A glutamate at the start of a helix sat at the heart of this site on ribosome hibernation promoting factor from Planctomycetota, where both chains of an antibody Fv met it. All complexes here were modeled, and all outcomes were predicted from them rather than measured.

Target: MLFTITGKHLDVTEAMKAHAEEKTAKLPRYFDGINQVEVVIEGNEGGRTSVEIIARGEHNNIFIAKEAGDDTYACIDIVVHKLQRQLRKKKQKQRNNKHIPGPSAAGIPPESEEEVA

Starting Fv: VH: QVQLVQSGAEVKKPGSSVKVSCKASGYTFTSHDISWVRQAPGQGLEYLGIILIRGSQTNYNEKFKGRVTITADKSTSTAYMELSSLRSEDTAVYYCARIGLVSSNDGFGMDVWGQGTMVTVSS VL: DVVMTQSPLSLPVTLGQPASISCRSSQSLLSGNGNNYLYWFQQRPGQSPRRLIYKASNRASGVPDRFSGSGSGTDFTLKISRVEAEDVGVYYCMQHRSMTFTFGQGTKLEIK

Numbering runs sequentially along each chain. That glutamate, target E14, lay against CDR-H3 and light-chain H96. CDR-L1 reached target F3 and E21, while CDR-H2 covered target M16 and the region around D70. The best design so far served as the template for each new one.

## Design 1: heavy-chain G55F and I99T

Heavy-chain G55F with I99T ranked lower than the start. The original residues, in CDR-H2 and CDR-H3, had only grazed the target. The variant could not be placed reliably, so contacts did not explain the decline.

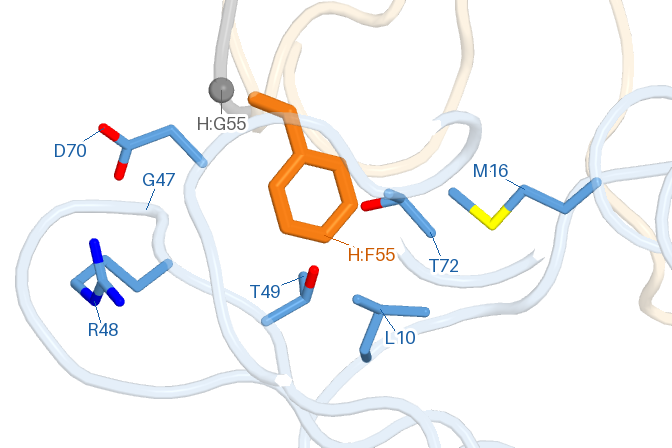
Heavy-chain G55F, with the old residue gray, the new one orange, and target residues including G47 and D70 blue. These views use one predicted model apiece and draw its polar contacts as dashes; some don't hold up in repeat predictions, and the text doesn't count them.

## Design 2: heavy-chain L101N, light-chain G32S

Predicted binding was far weaker with heavy-chain L101N and light-chain G32S. The leucine had rested against target D11 and T13, while the glycine had brushed M1. A polar replacement may have packed less well, but the pose was uncertain and neither mutation was tested alone.

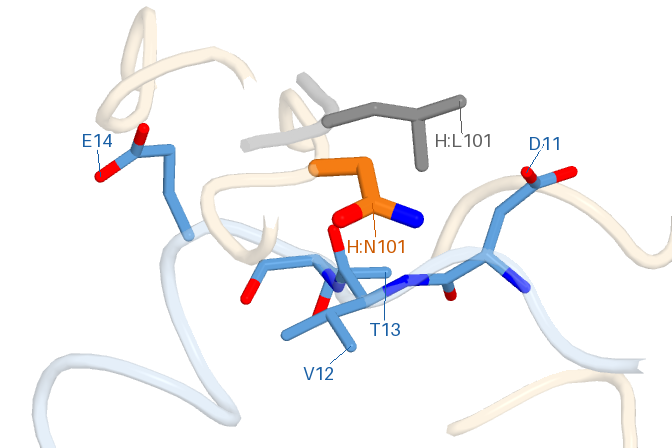
Heavy-chain L101N beside target D11 through E14.

## Design 3: light-chain N33D

Light-chain N33D came out far ahead in the prediction and became the template. This CDR-L1 asparagine had hydrogen-bonded to the backbone of target F3; the aspartate instead formed a salt bridge with target K17. Giving that lysine a negative partner probably drove the gain, and its close approach to the like-charged light-chain K55 also disappeared.

New hydrogen bonds joined light-chain S31 to target K17, the light-chain G32 backbone to that of target F3, and the heavy-chain G109 backbone to target E14. Light-chain Y37 lost its bond to target E21.

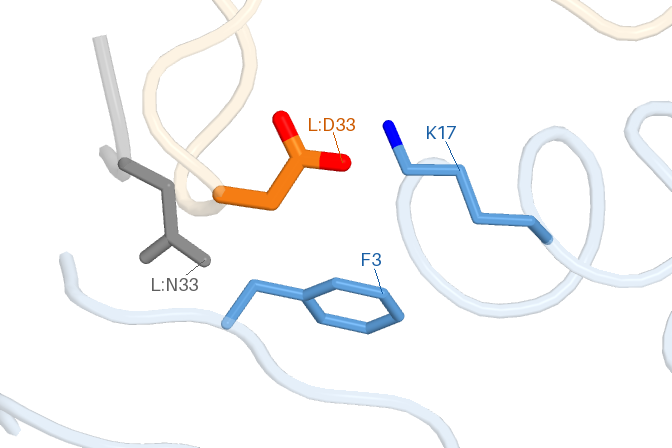
Light-chain N33D with target F3 and K17.

## Design 4: heavy-chain V102S, light-chain G32S

Combining heavy-chain V102S with light-chain G32S ranked far worse than the new template. The valine had nestled among target V12, E14 and K17, and the glycine backbone had bonded to F3 and E21. The serines may have disturbed either arrangement, but no dependable pose emerged.

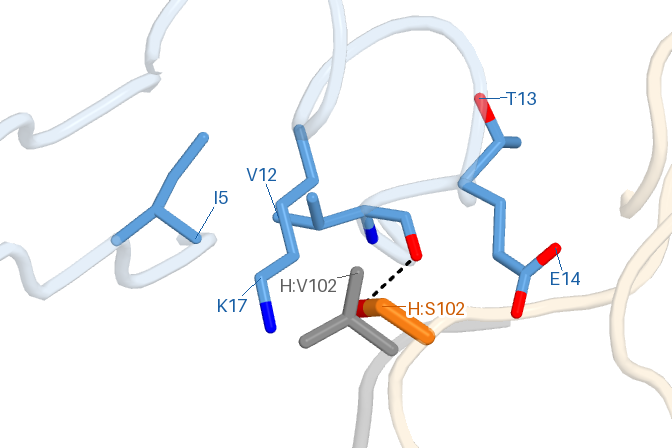
Heavy-chain V102S among target V12, E14 and K17.

## Design 5: light-chain Y37Q and M99P

Light-chain Y37Q with M99P ranked higher, and both were carried forward. The tyrosine had leaned on target K17, whereas glutamine only skimmed E14 and K17. In CDR-L3, proline traded methionine's packing on target A15, H19 and Y73 for A18 and E22, and light-chain R97 gained contact with target E21. The rigid ring may have settled the loop against the helix, although its effect was not isolated.

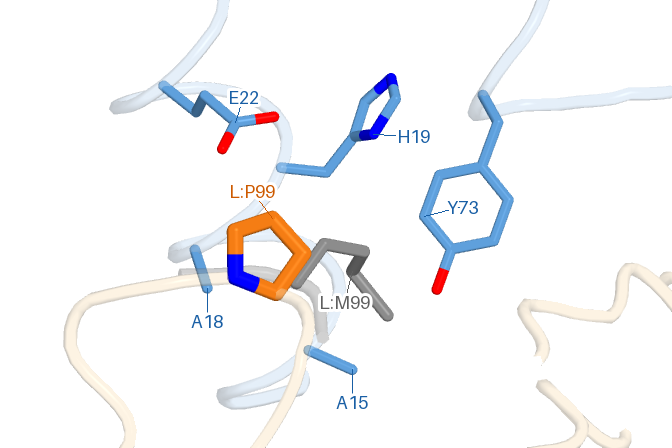
Light-chain M99P with target A15, A18, H19, E22 and Y73.

## Design 6: light-chain G32R and H96R

With light-chain G32R and H96R, the Fv was expected to be a much weaker binder. The glycine had bonded to target F3 and E21, and the histidine had touched E14. Long, positive side chains may have crowded these sites, though the modeled pose was too uncertain to tell.

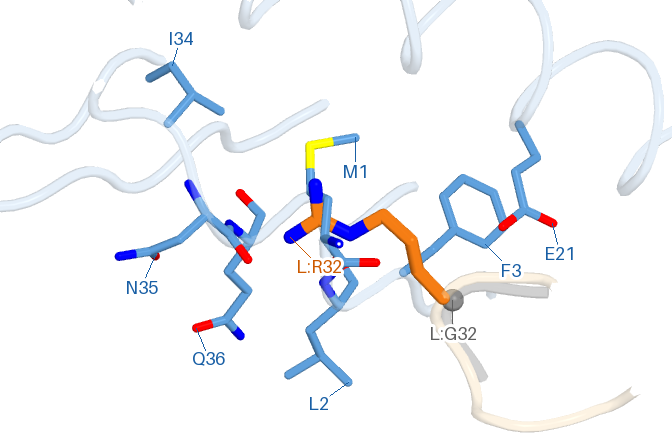
Light-chain G32R near target M1, F3 and E21.

## Design 7: light-chain Q37Y and H96L

Light-chain Q37Y with H96L ranked better and became the template. The restored tyrosine lay against target E14 and K17, while leucine kept histidine's contact with E14. Light-chain S31 regained its hydrogen bond to target K17, light-chain S98 bonded to target E22, and light-chain F101 met target A15. Better packing along the carbon stems of glutamate and lysine plausibly helped, but the credit belonged to the pair.

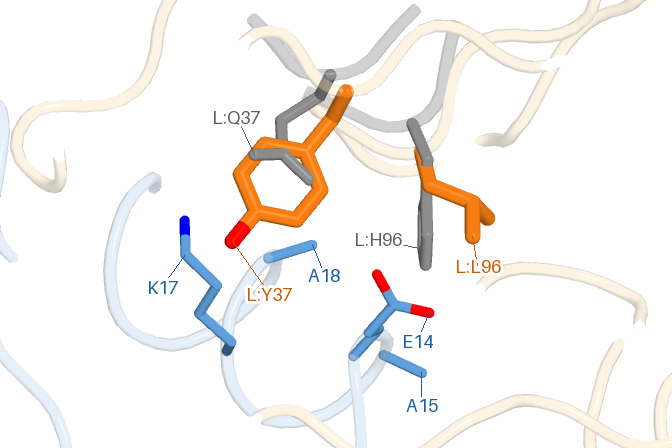
Light-chain H96L and Q37Y with target E14, A15, K17 and A18.

## Design 8: heavy-chain G109H

Heavy-chain G109H fell far behind in the prediction. Histidine packed against target E14 in place of glycine's backbone hydrogen bond, and neighboring heavy-chain F108 lost its contact with that glutamate. This part of CDR-H3 apparently had little room for a bulky side chain.

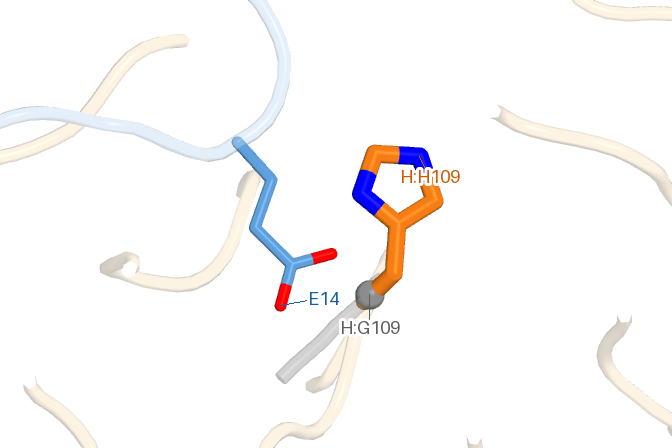
Heavy-chain G109H beside target E14.

## Design 9: heavy-chain L101V, light-chain F101G

The pairing of heavy-chain L101V and light-chain F101G ranked lower. Valine preserved leucine's contacts with target D11 and T13, but glycine gave up the ring's cover over A15 and A18. Small alanines leave a flat, nonpolar helix face, so losing the ring seemed the likelier cause.

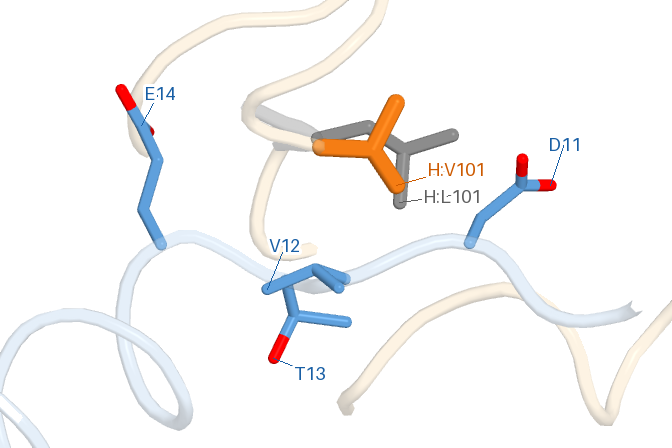
Heavy-chain L101V alongside target D11 through E14.

## Design 10: heavy-chain V102A, light-chain P99K

Heavy-chain V102A and light-chain P99K made predicted binding much weaker. Alanine retained valine's contacts, including the backbone bond to target V12. Lysine lost proline's packing on target A18 and came close to the positive K23. Charge repulsion, alanine's smaller surface, or both may have been responsible.

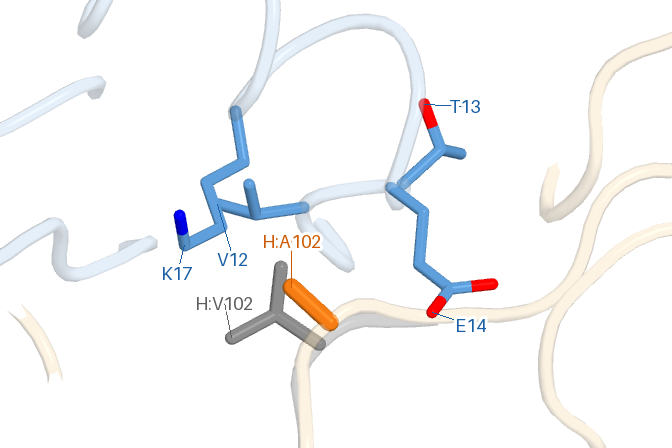
Heavy-chain V102A with target V12, E14 and K17.

## Design 11: light-chain G32L

On its own, light-chain G32L ranked worse. Leucine packed against target M1, F3 and E21 and kept the bond to E21, but the backbone pairing with F3 vanished. The added nonpolar contact apparently could not repay that loss.

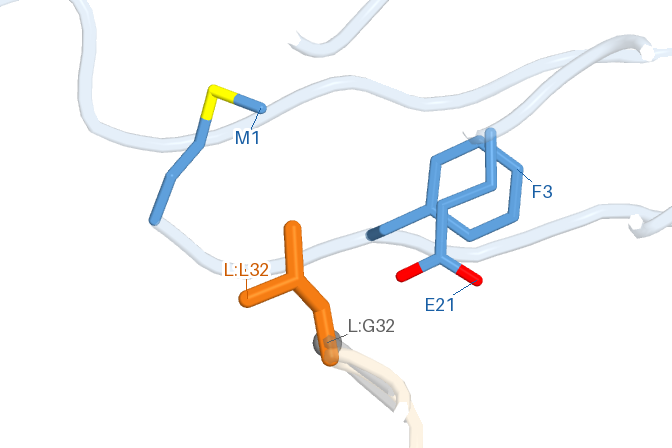
Light-chain G32L near target M1, F3 and E21.

## Design 12: heavy-chain F108K, light-chain G32V

Heavy-chain F108K plus light-chain G32V ranked far lower. Lysine scarcely reached target E14, where phenylalanine had packed, so opposite charges did not guarantee a salt bridge. Valine touched target F3 but lacked glycine's backbone bond to it. Either loss could have mattered.

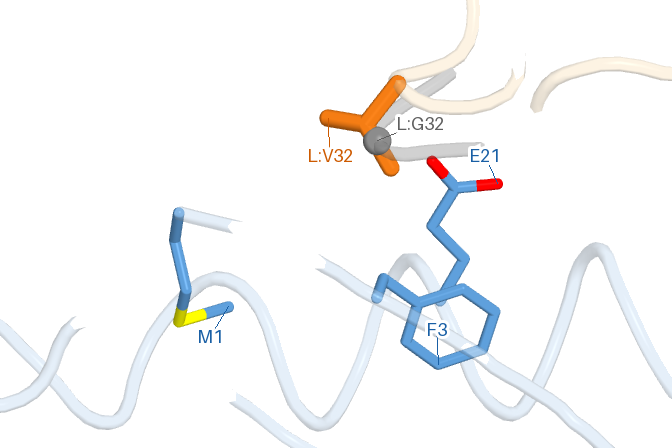
Light-chain G32V beside target M1, F3 and E21.

## Design 13: heavy-chain G100L, light-chain Y37F

A far weaker binder was predicted from heavy-chain G100L with light-chain Y37F. The glycine had paired backbone to backbone with target E14, and the tyrosine had covered E14 and K17. Leucine may have blocked that close approach, but without a trustworthy pose, tyrosine's missing hydroxyl could not be ruled out.

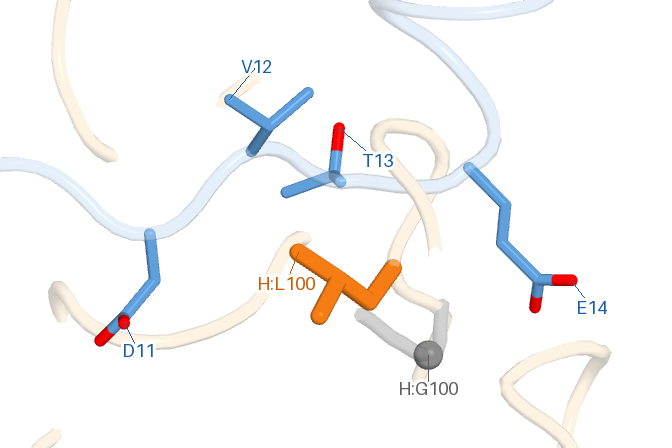
Heavy-chain G100L next to target D11 through E14.

## Design 14: light-chain G32F and D33W

Light-chain G32F with D33W came out far behind in the prediction. The rings spread over the target's first residues and reached T24, A25 and P28, but the K17 salt bridge and F3 backbone pairing were gone. Broad contact seemed a poor substitute for those specific polar interactions.

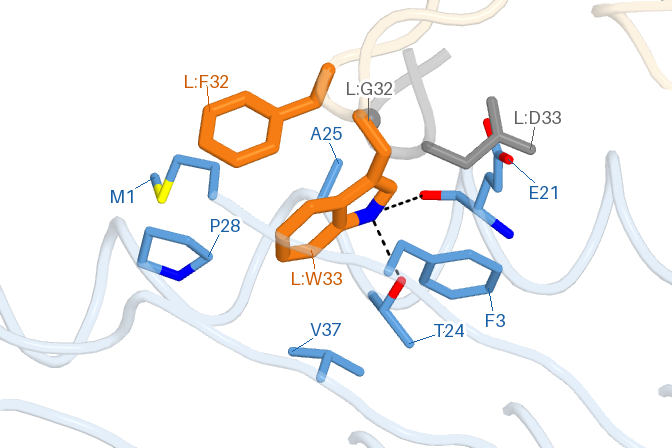
Light-chain D33W and G32F with target M1, F3, E21, T24 and P28.

## Design 15: heavy-chain D33L

Predicted binding weakened sharply with heavy-chain D33L. This CDR-H1 aspartate had both touched and hydrogen-bonded to target T13. Leucine's side chain cannot make that bond, a likely explanation, although no reliable pose confirmed it.

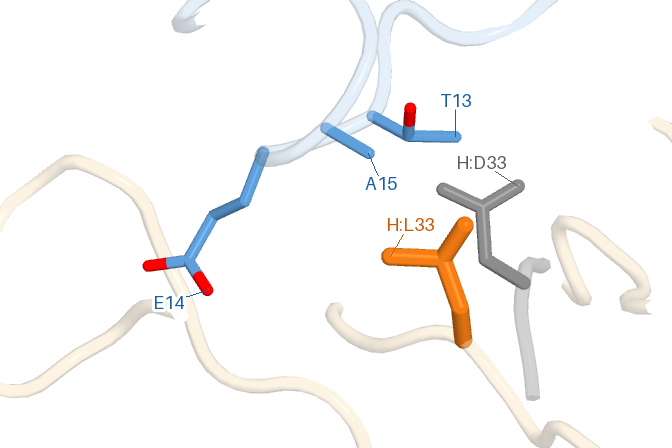
Heavy-chain D33L near target T13, E14 and A15.

## Design 16: light-chain S31L and F101K

Together, light-chain S31L and F101K ranked far worse. The serine had hydrogen-bonded to target K17 and E21, and the phenylalanine had covered A15 and A18. The variant's placement was uncertain, but both swaps looked mismatched: a greasy group among charges, and a charge on a nonpolar patch.

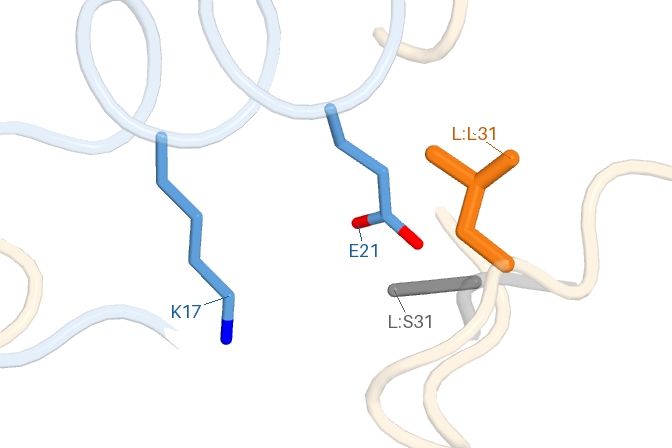
Light-chain S31L with target K17 and E21.

## Design 17: light-chain S31Y

Light-chain S31Y was expected to be a far weaker binder. Tyrosine rested on target E21 without serine's hydrogen bonds to K17 and E21, and light-chain G32 lost its backbone pairing with target F3. The ring probably carried its hydroxyl too far out and displaced the loop.

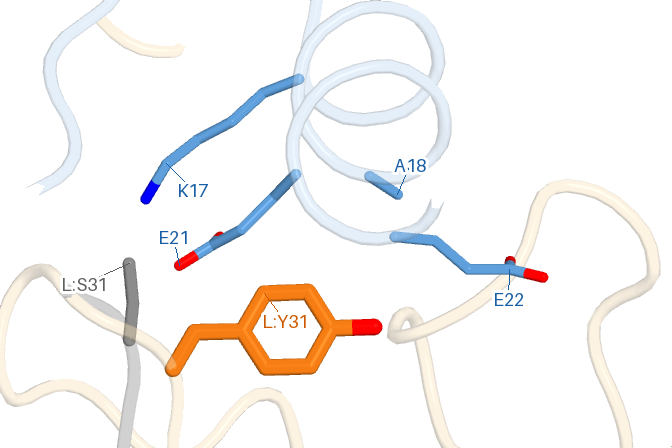
Light-chain S31Y beside target K17, A18, E21 and E22.

## What the target wanted

Design 7 was the best overall and ranked far higher than the start. It carried light-chain N33D, H96L and M99P, and its interface was modeled with confidence.

Final Fv: VH: QVQLVQSGAEVKKPGSSVKVSCKASGYTFTSHDISWVRQAPGQGLEYLGIILIRGSQTNYNEKFKGRVTITADKSTSTAYMELSSLRSEDTAVYYCARIGLVSSNDGFGMDVWGQGTMVTVSS VL: DVVMTQSPLSLPVTLGQPASISCRSSQSLLSGDGNNYLYWFQQRPGQSPRRLIYKASNRASGVPDRFSGSGSGTDFTLKISRVEAEDVGVYYCMQLRSPTFTFGQGTKLEIK

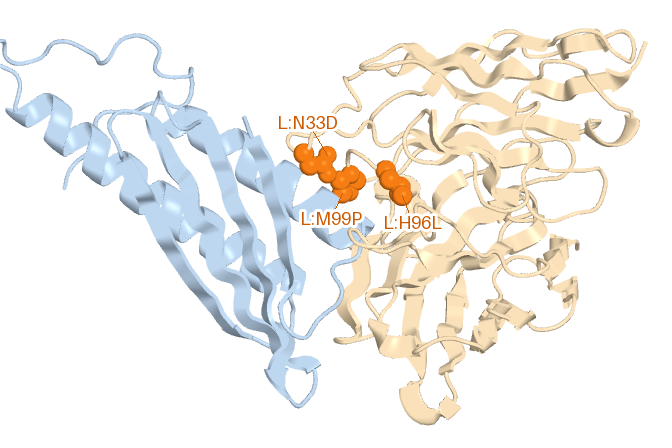
The final complex, with the target pale blue, the binder pale orange, and side chains that differ from the start as orange spheres.

The predictions most clearly favored short polar side chains at specific sites: light-chain D33 opposite target K17, light-chain S31 bonding to target K17 and E21, and heavy-chain D33 at target T13. They also favored glycine where the binder's backbone made the bond, at light-chain G32, heavy-chain G109 and, less certainly, heavy-chain G100.

Paired mutations suggested a preference for nonpolar or aromatic packing around these bonds. Heavy-chain L101, V102 and F108 and light-chain Y37 and L96 surrounded target D11 through K17, while light-chain P99 and F101 covered the helix face around target A18. The predictions argued against adding bulk at those glycines, placing positive charge at the packing positions, or trading a well-placed hydrogen bond or salt bridge for more surface contact.